# Nanobody replacements around a cysteine on EPS8L3

A cysteine sits at the heart of this binding site, in a helical patch that also presents arginines and several aliphatic side chains. The target was epidermal growth factor receptor kinase substrate 8-like protein 3 (EPS8L3) from a tetrapod, possibly only part of the full protein, and the binder was a nanobody. Every structure and outcome here came from computation, and no affinity was measured.

Target sequence: APFPGLARALYEFRGRNPQELSVRMGDTLQVLDQRKKWWLVQDSQGEKGYVPSNILEPLGQGPPNLHPNSSPAEVTAWLKDKGFSRVTVRCLGVLTGHQLLQMSPEELRAVCPEEWRRVLFKLSSVRTSLGVRD

Starting nanobody: QVQLQESGGGLVQPGGSLRLSCAASGSISNAPLMGWYRQAPGKQREQVATIFSDGDTDYADSVKGRFTISRDNAKNTVYLQMNSLKPEDTAVYYCNALTLSPSRLLVISWGQGTQVTVSS

Modelled complex:
């Protein structure tokens, strides 16, 4: 079985018994076991429990993906994976995915003058994969 | 938006030293990063040195070991100590600061620049 993998809670879930784990919207969870409707997960405190699969977004083991719900930590990971300089990573990695995806070319050029074209190119690929939205 | 004013540029011989200062109009203690960039005629603006809010620093390879960035949050000032200057260090040096604004997520401020000329 695949192990490990990460998932993000899309909604709050309050556990109803000792086998279920309470999670808040946006929590990153380690997936330990996948069943059709319930996944066994582990939170950052090490607590384990089942959470309904329909509130989880798999993050997977592959290269980091960027999407509007990405946390600053996930944005940072995406920037590192794409090979941007330390300054660019630290500068843009304070942003959420939503915030980063909304930056104009002018803002990118001002913030990261050496790499802004490469950042814009990679962001354009992400915007295309998310649909034709600005 | 913080306003930035550079000073300390000038003419210096190869091997000499200069200390640049960048005074900010407001508090920089919470700025995620501040830095120095430079631009020579006909070239793109390039990173020279960056200092982060946690005190960590980052330098362009061409200046490592010769330049040191520091900041004094009480004076709202960032410094660039430039030693062992070379003719290729000749450029206009710009200070910048990244801040977060309630009305915008990132706000970047740039100074107007100070000329450094290393005579050859």
């Amino acid at each position: 079985a695949p192990f490990p993998g990460l998932a993000r809670a899309l909604y709050e879930f309050r556990g109803r018994n000792p086998q279920e784990l309470s999670v808040r919207m946006g929590d990153t969870l380690q997936v330990l076991d996948q069943r059709k409707k319930w996944w066994l997960v582990q939170d950052s405190q090490g607590e384990k429990g089942y959470v309904p699969s329909n509130i989880l977004e798999p993050l997977g083991q592959g290269p980091p993906n960027l999407h509007p719900n990405s946390s600053p930590a996930e944005v940072t990971a995406w920037l590192k994976d794409k090979g941007f300089s330390r300054v660019t990573v630290r500068c843009l990695g304070v942003l959420t995915g939503h915030q980063l995806l909304q930056m104009s070319p002018e803002e990118l050029r001002a913030v990261c003058p050496e790499e802004w074209r490469r950042v814009l190119f990679k962001l354009s690929s992400v915007r295309t994969s998310l649909g034709v939205r600005d | 938006q913080v306003q930035l004013q550079e000073s300390g540029g000038g003419l210096v011989q190869p091997g000499g030293s200069l200390r640049l200062s960048c005074a900010a109009s407001g508090s920089i203690s919470n700025a995620p990063l501040m830095g120095w960039y430079r631009q020579a005629p006909g070239k793109q603006r390039e990173q020279v040195a960056t200092i982060f809010s946690d005190g960590d620093t980052d330098y362009a390879d061409s200046v490592k070991g010769r330049f040191t960035i520091s900041r004094d949050n009480a004076k709202n000032t960032v410094y660039l100590q430039m030693n062992s200057l070379k003719p290729e260090d000749t450029a206009v040096y710009y200070c910048n600061a990244l801040t977060l604004s309630p009305s915008r997520l990132l706000v970047i401020s740039w100074g107007q620049g100070t000329q450094v000329t290393v005579s050859s």

Residues are numbered sequentially along each chain, without an antibody numbering scheme. In the starting model, the binder's L33 (CDR1) and L98 (CDR3) rested on that cysteine, the target's C91. Aspartates in CDR2 faced the target's R86 and R90, other CDR3 residues reached its L95, M103, A110 and V111, and framework residues met its P113 and E114. Each round made one replacement in the baseline, meaning the best design up to that point.

## Round 1: L105K

Once L105K was made, the binder was predicted to grip the target about as tightly as the baseline did. In CDR3, L105 had packed against the target's Q99, whereas the lysine formed a salt bridge with the target's E107. Trading a packing contact for a charge pair apparently came out even, and the leucine stayed.

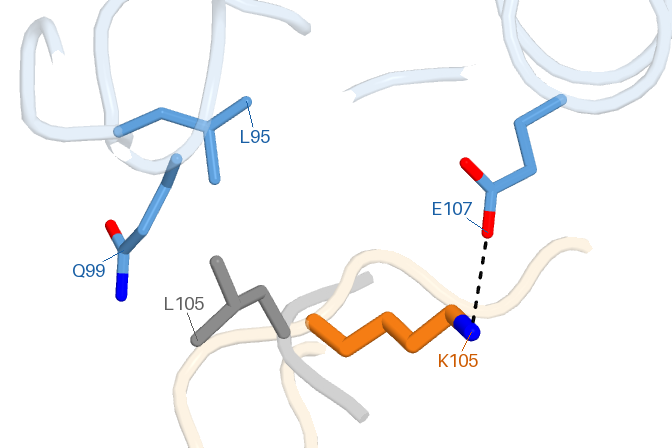
L105K near the target's L95, Q99 and E107, with the old side chain in gray, the new one in orange and target residues in blue. Here and below, any dashes link polar atoms that lie close in one sampled model; the text counts only contacts that most of the models share.

## Round 2: I108G

Following I108G, the binder was predicted to bind more strongly. This CDR3 isoleucine had lain against the target's A110 and V111, which glycine only grazed. Elsewhere, the binder's L98 gained contact with V111, its Q47 left the target's V87, and its E46 no longer sat near the like-charged E114 of the target.

Removing a branched side chain may have let the binder settle differently and eased that repulsion. G108 became part of the baseline.

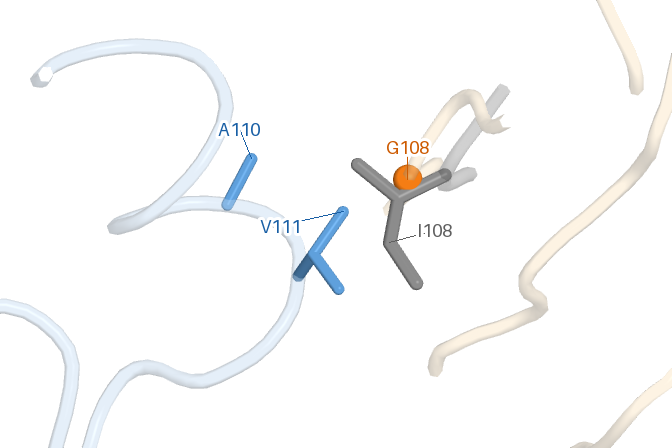
I108G beside the target's A110 and V111.

## Round 3: D54A

Swapped into the baseline, D54A severely impaired predicted binding. D54, in CDR2, had formed a salt bridge with the target's R90. The alanine variant could not be placed reliably on the target, so it offered no new contacts to inspect. Alanine removed both the charge and the polar character of a side chain facing an arginine, and this round could not separate the two. The aspartate was kept.

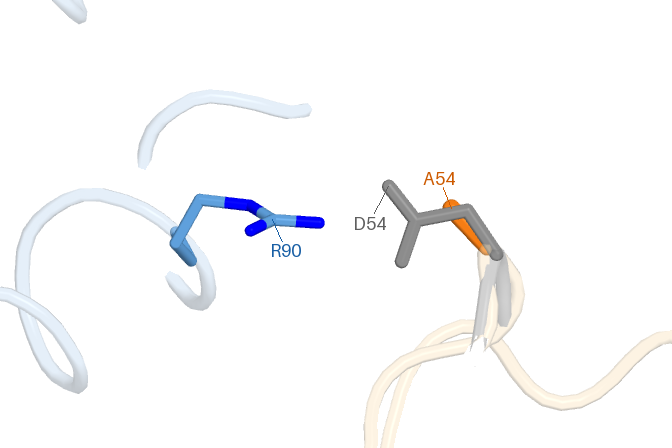
D54A laid onto the earlier design's pose, with the target's R90.

## Round 4: D56T

For D56T, predicted binding deteriorated sharply relative to the baseline. There, D56 of CDR2 paired with the target's R86 and R90, and with threonine no dependable binding arrangement emerged. A hydroxyl can accept a hydrogen bond, but it cannot offset neighbouring positive charges as a carboxylate does, which plausibly explained the loss. The replacement was dropped.

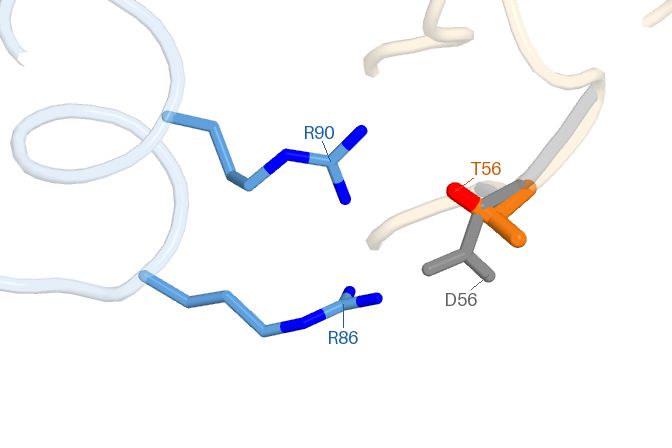
D56T superimposed on the earlier design's pose, near the target's R86 and R90.

## Round 5: D56S

D56S gave a much worse binder in the prediction. The salt bridges to the target's R86 and R90 were again given up, and the model again failed to settle on a convincing complex. Serine lacks threonine's branching methyl group, so the similar outcome pointed to the missing charge more than to crowding. D56 remained.

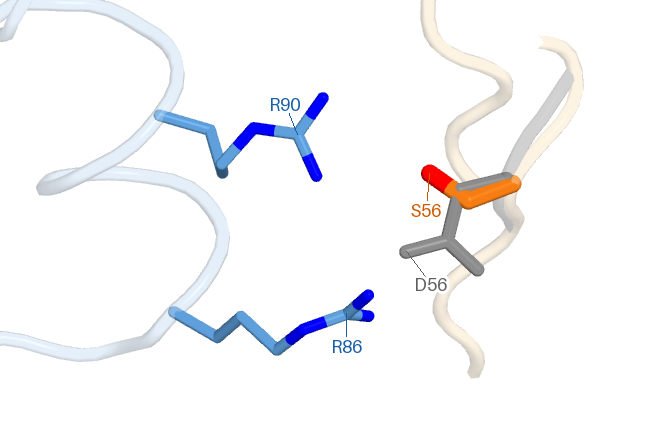
D56S placed on the earlier design's pose, with the target's R86 and R90.

## Round 6: L98E

With L98E in place, the binder was expected to hold the target far more loosely than the baseline did. This CDR3 leucine had packed against the target's C91 and V111, while the glutamate variant had no trustworthy bound position. Burying a carboxylate against such nonpolar side chains would strip away its water without supplying a partner charge, a likely reason for the result. The baseline was unchanged.

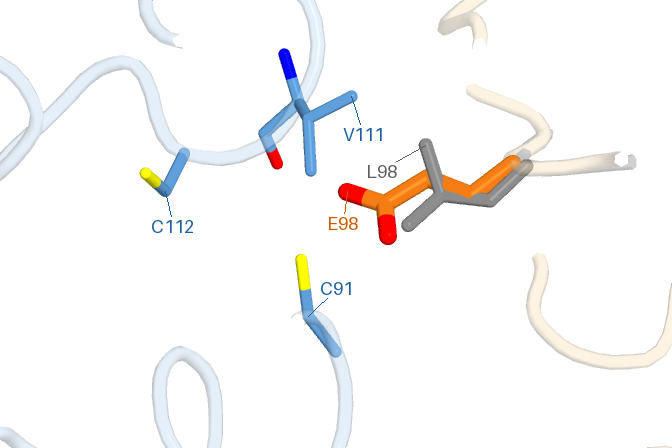
L98E overlaid on the earlier design's pose, among the target's C91, V111 and C112.

## Round 7: D58N

After D58N, the binder was computed to bind much more weakly. D58, in CDR2, had made a salt bridge with the target's R86 and leaned on its V87. With asparagine, the placement of the nanobody became uncertain. Because asparagine has nearly the size and shape of aspartate, this comparison suggested that the negative charge itself mattered. The aspartate stayed.

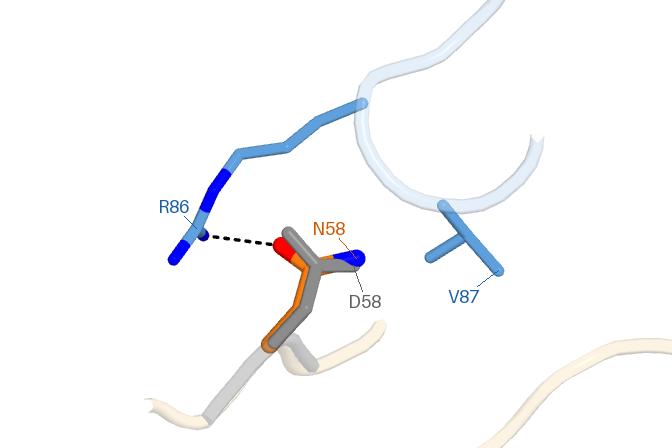
D58N next to the target's R86 and V87.

## Round 8: G108M

Introduced into the baseline, G108M did not appreciably alter predicted binding. Where glycine had hardly reached the target's A110 and V111, methionine packed on V111, and the binder's T50 gained contact with the target's V87. However, the framework residue W110 lost its hydrogen bond to the backbone of the target's A110 and its packing on P113.

These gains and losses may have cancelled. Since the long, flexible methionine was tolerated, size alone could not explain glycine's advantage over isoleucine. G108 was retained.

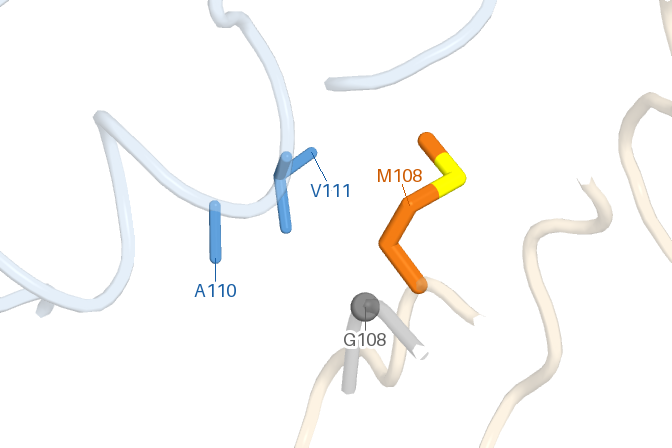
G108M with the target's A110 and V111.

## Round 9: D56W

With D56W, predicted binding fell far below that of the baseline. An indole ring can stack against arginine, but in place of the aspartate's salt bridges to the target's R86 and R90 it produced no credible complex. Small hydroxyl side chains and a large aromatic one had now fared alike, and their common lack of negative charge was the simplest explanation. D56 was kept.

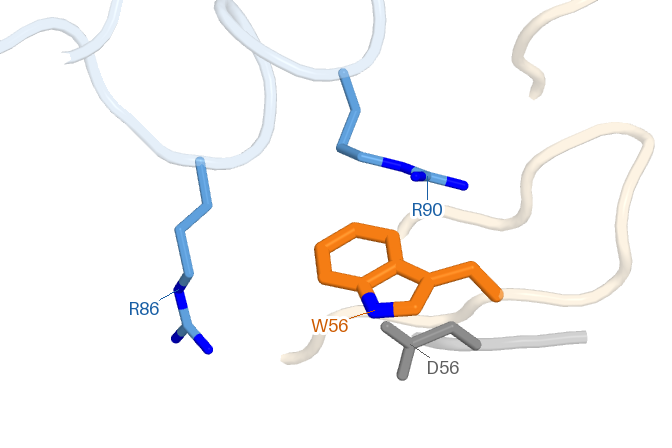
D56W near the target's R86 and R90.

## Round 10: L98V

L98V yielded a far better binder by prediction. Valine packed on the target's C91 and V111 just as leucine had, and the contact changes lay elsewhere. The binder's T50 met the target's V87, and its L106 moved off V111 and gained L92. The binder's R104 also lost a salt bridge to the target's E107, and its L105 left Q99.

The shorter side chain may have let CDR3 seat better while keeping the position nonpolar, which glutamate had not. The contacts alone did not account for so large a gain. V98 joined G108 in the baseline.

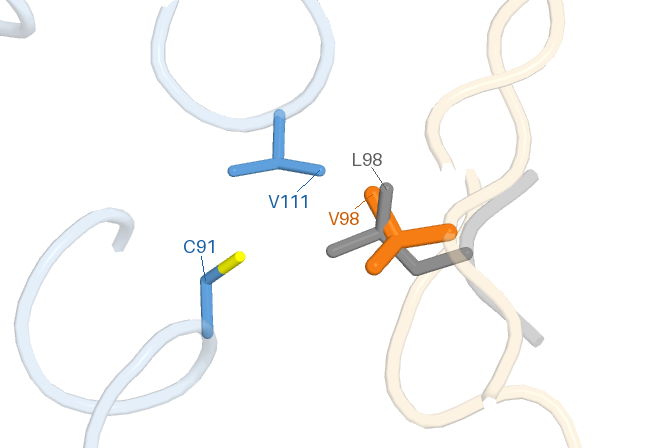
L98V against the target's C91 and V111.

## Round 11: D58E

Once D58E was made, the modelled grip on the target was about as tight as the baseline's. Glutamate preserved the salt bridge to the target's R86 and the packing on V87, and it also packed along R86. Set beside D58N, this suggested that the position needed a carboxylate but could accommodate an extra methylene. With no clear gain, D58 stayed.

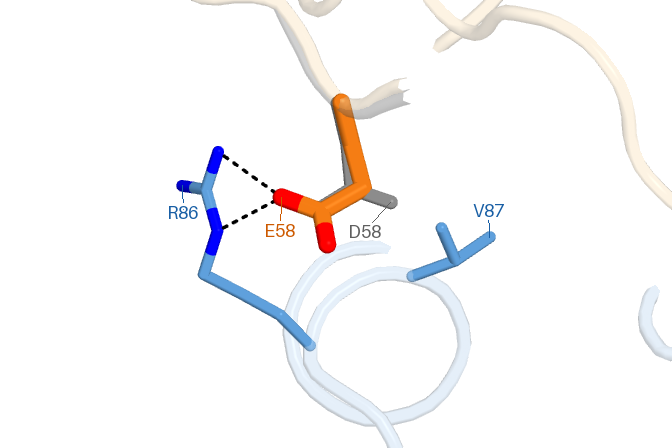
D58E beside the target's R86 and V87.

## Round 12: P32V

Following P32V, the binder was expected to bind more strongly. The CDR1 proline had made no consistent contact with the target, whereas valine packed against the target's V94. The new nonpolar contact probably extended the patch around C91, although releasing proline's backbone constraint could also have helped. V32 was carried into the baseline.

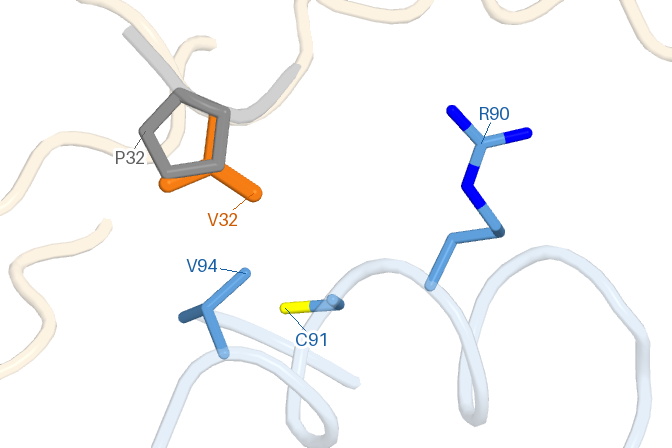
P32V near the target's R90, C91 and V94.

## Round 13: L33Y

Placed in the baseline, L33Y left predicted binding essentially unaltered. This CDR1 leucine had touched the target's C91. Tyrosine kept that contact, reached V87 and formed a hydrogen bond with the backbone of V111. The binder's F52 and L100 also gained contact with the target's R86 and V94, respectively.

Meanwhile, the binder's D58 came away from V87 and its V98 from C91. The larger ring seemed to take over surface from its neighbours, so a richer set of contacts brought no net benefit. L33 was retained.

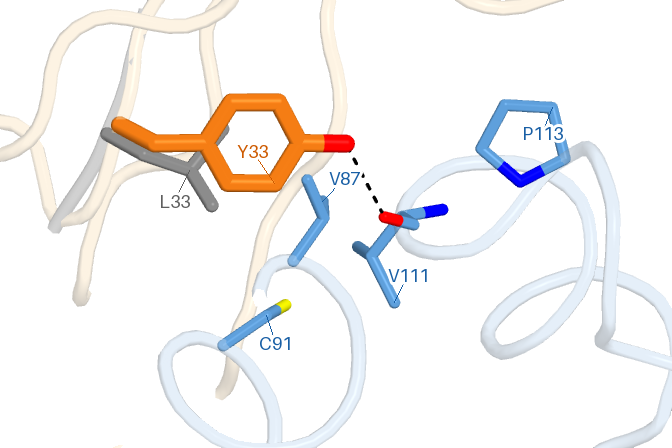
L33Y among the target's V87, C91, V111 and P113.

## Round 14: D54Q

For D54Q, predicted binding persisted at about the baseline level. The salt bridge to the target's R90 disappeared, and glutamine found no lasting contact in its place. That bridge was therefore dispensable in this design, so lost charge alone was an inadequate explanation for D54A.

Glutamine may have suited the CDR2 loop better than alanine did, or V98 and V32, added in the meantime, may have made the interface more forgiving. The contacts did not settle the question, and D54 stayed.

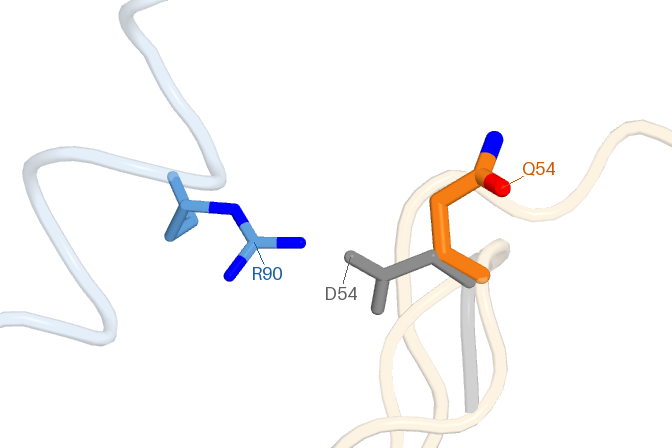
D54Q with the target's R90.

## Round 15: L106K

L106K produced a much poorer binder in the computation. In CDR3, L106 had nestled against the target's C91, L92 and L95, but lysine made no stable contact. The binder's L105 shifted onto the target's L95 and V111, and its V107 onto A110, while W110 lost its hold on the A110 backbone and on P113.

A charged amine was probably unwelcome on this hydrophobic surface, and the rearranged loop evidently did not compensate. The leucine was kept.

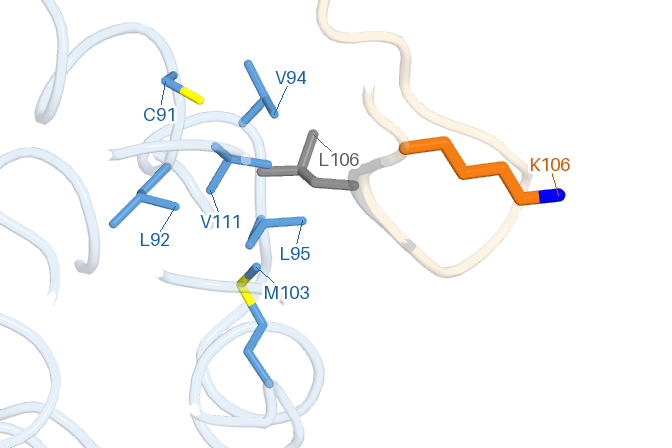
L106K near the target's C91, L92, V94, L95, M103 and V111.

## The resulting design

The best design overall was the one from round 12, carrying P32V+L98V+I108G. It was predicted to bind far better than the starting nanobody, and its interface was modelled with confidence.

Final nanobody: QVQLQESGGGLVQPGGSLRLSCAASGSISNAVLMGWYRQAPGKQREQVATIFSDGDTDYADSVKGRFTISRDNAKNTVYLQMNSLKPEDTAVYYCNAVTLSPSRLLVGSWGQGTQVTVSS

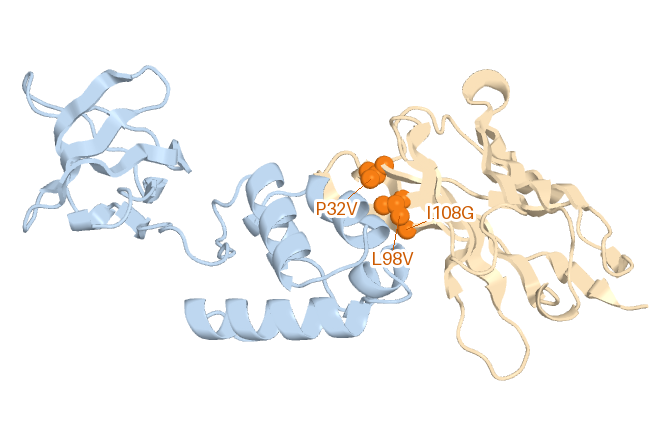
The whole final complex, with the target in pale blue, the binder in pale orange and the side chains that differ from the start as orange spheres.

## What this target wants from a binder

The predictions favored negative charge facing the target's R86 and R90. Binder position 56 did best with aspartate, and position 58 accepted aspartate or glutamate. Every neutral replacement tried at these positions was costly. Position 54 was less clear-cut, tolerating glutamine in a later baseline but not alanine in an earlier one.

Around the target's C91, the predictions favored well-fitted nonpolar side chains: valine at binder position 98 against C91 and V111, leucine at 106 against C91, L92 and L95, and valine at 32 against V94. Leucine or tyrosine served at 33, and glycine or methionine was preferable to isoleucine at 108. The framework's Y37, Q47 and W110 met the target's A110, P113 and E114 at the edge of the site, though none was varied.

The changes to avoid, by these predictions, were removing the carboxylate at 56 or 58 and putting charge into the hydrophobic patch at 98 or 106. Extra bulk or contact did not by itself improve predicted binding, and the largest gain came from making a side chain slightly smaller.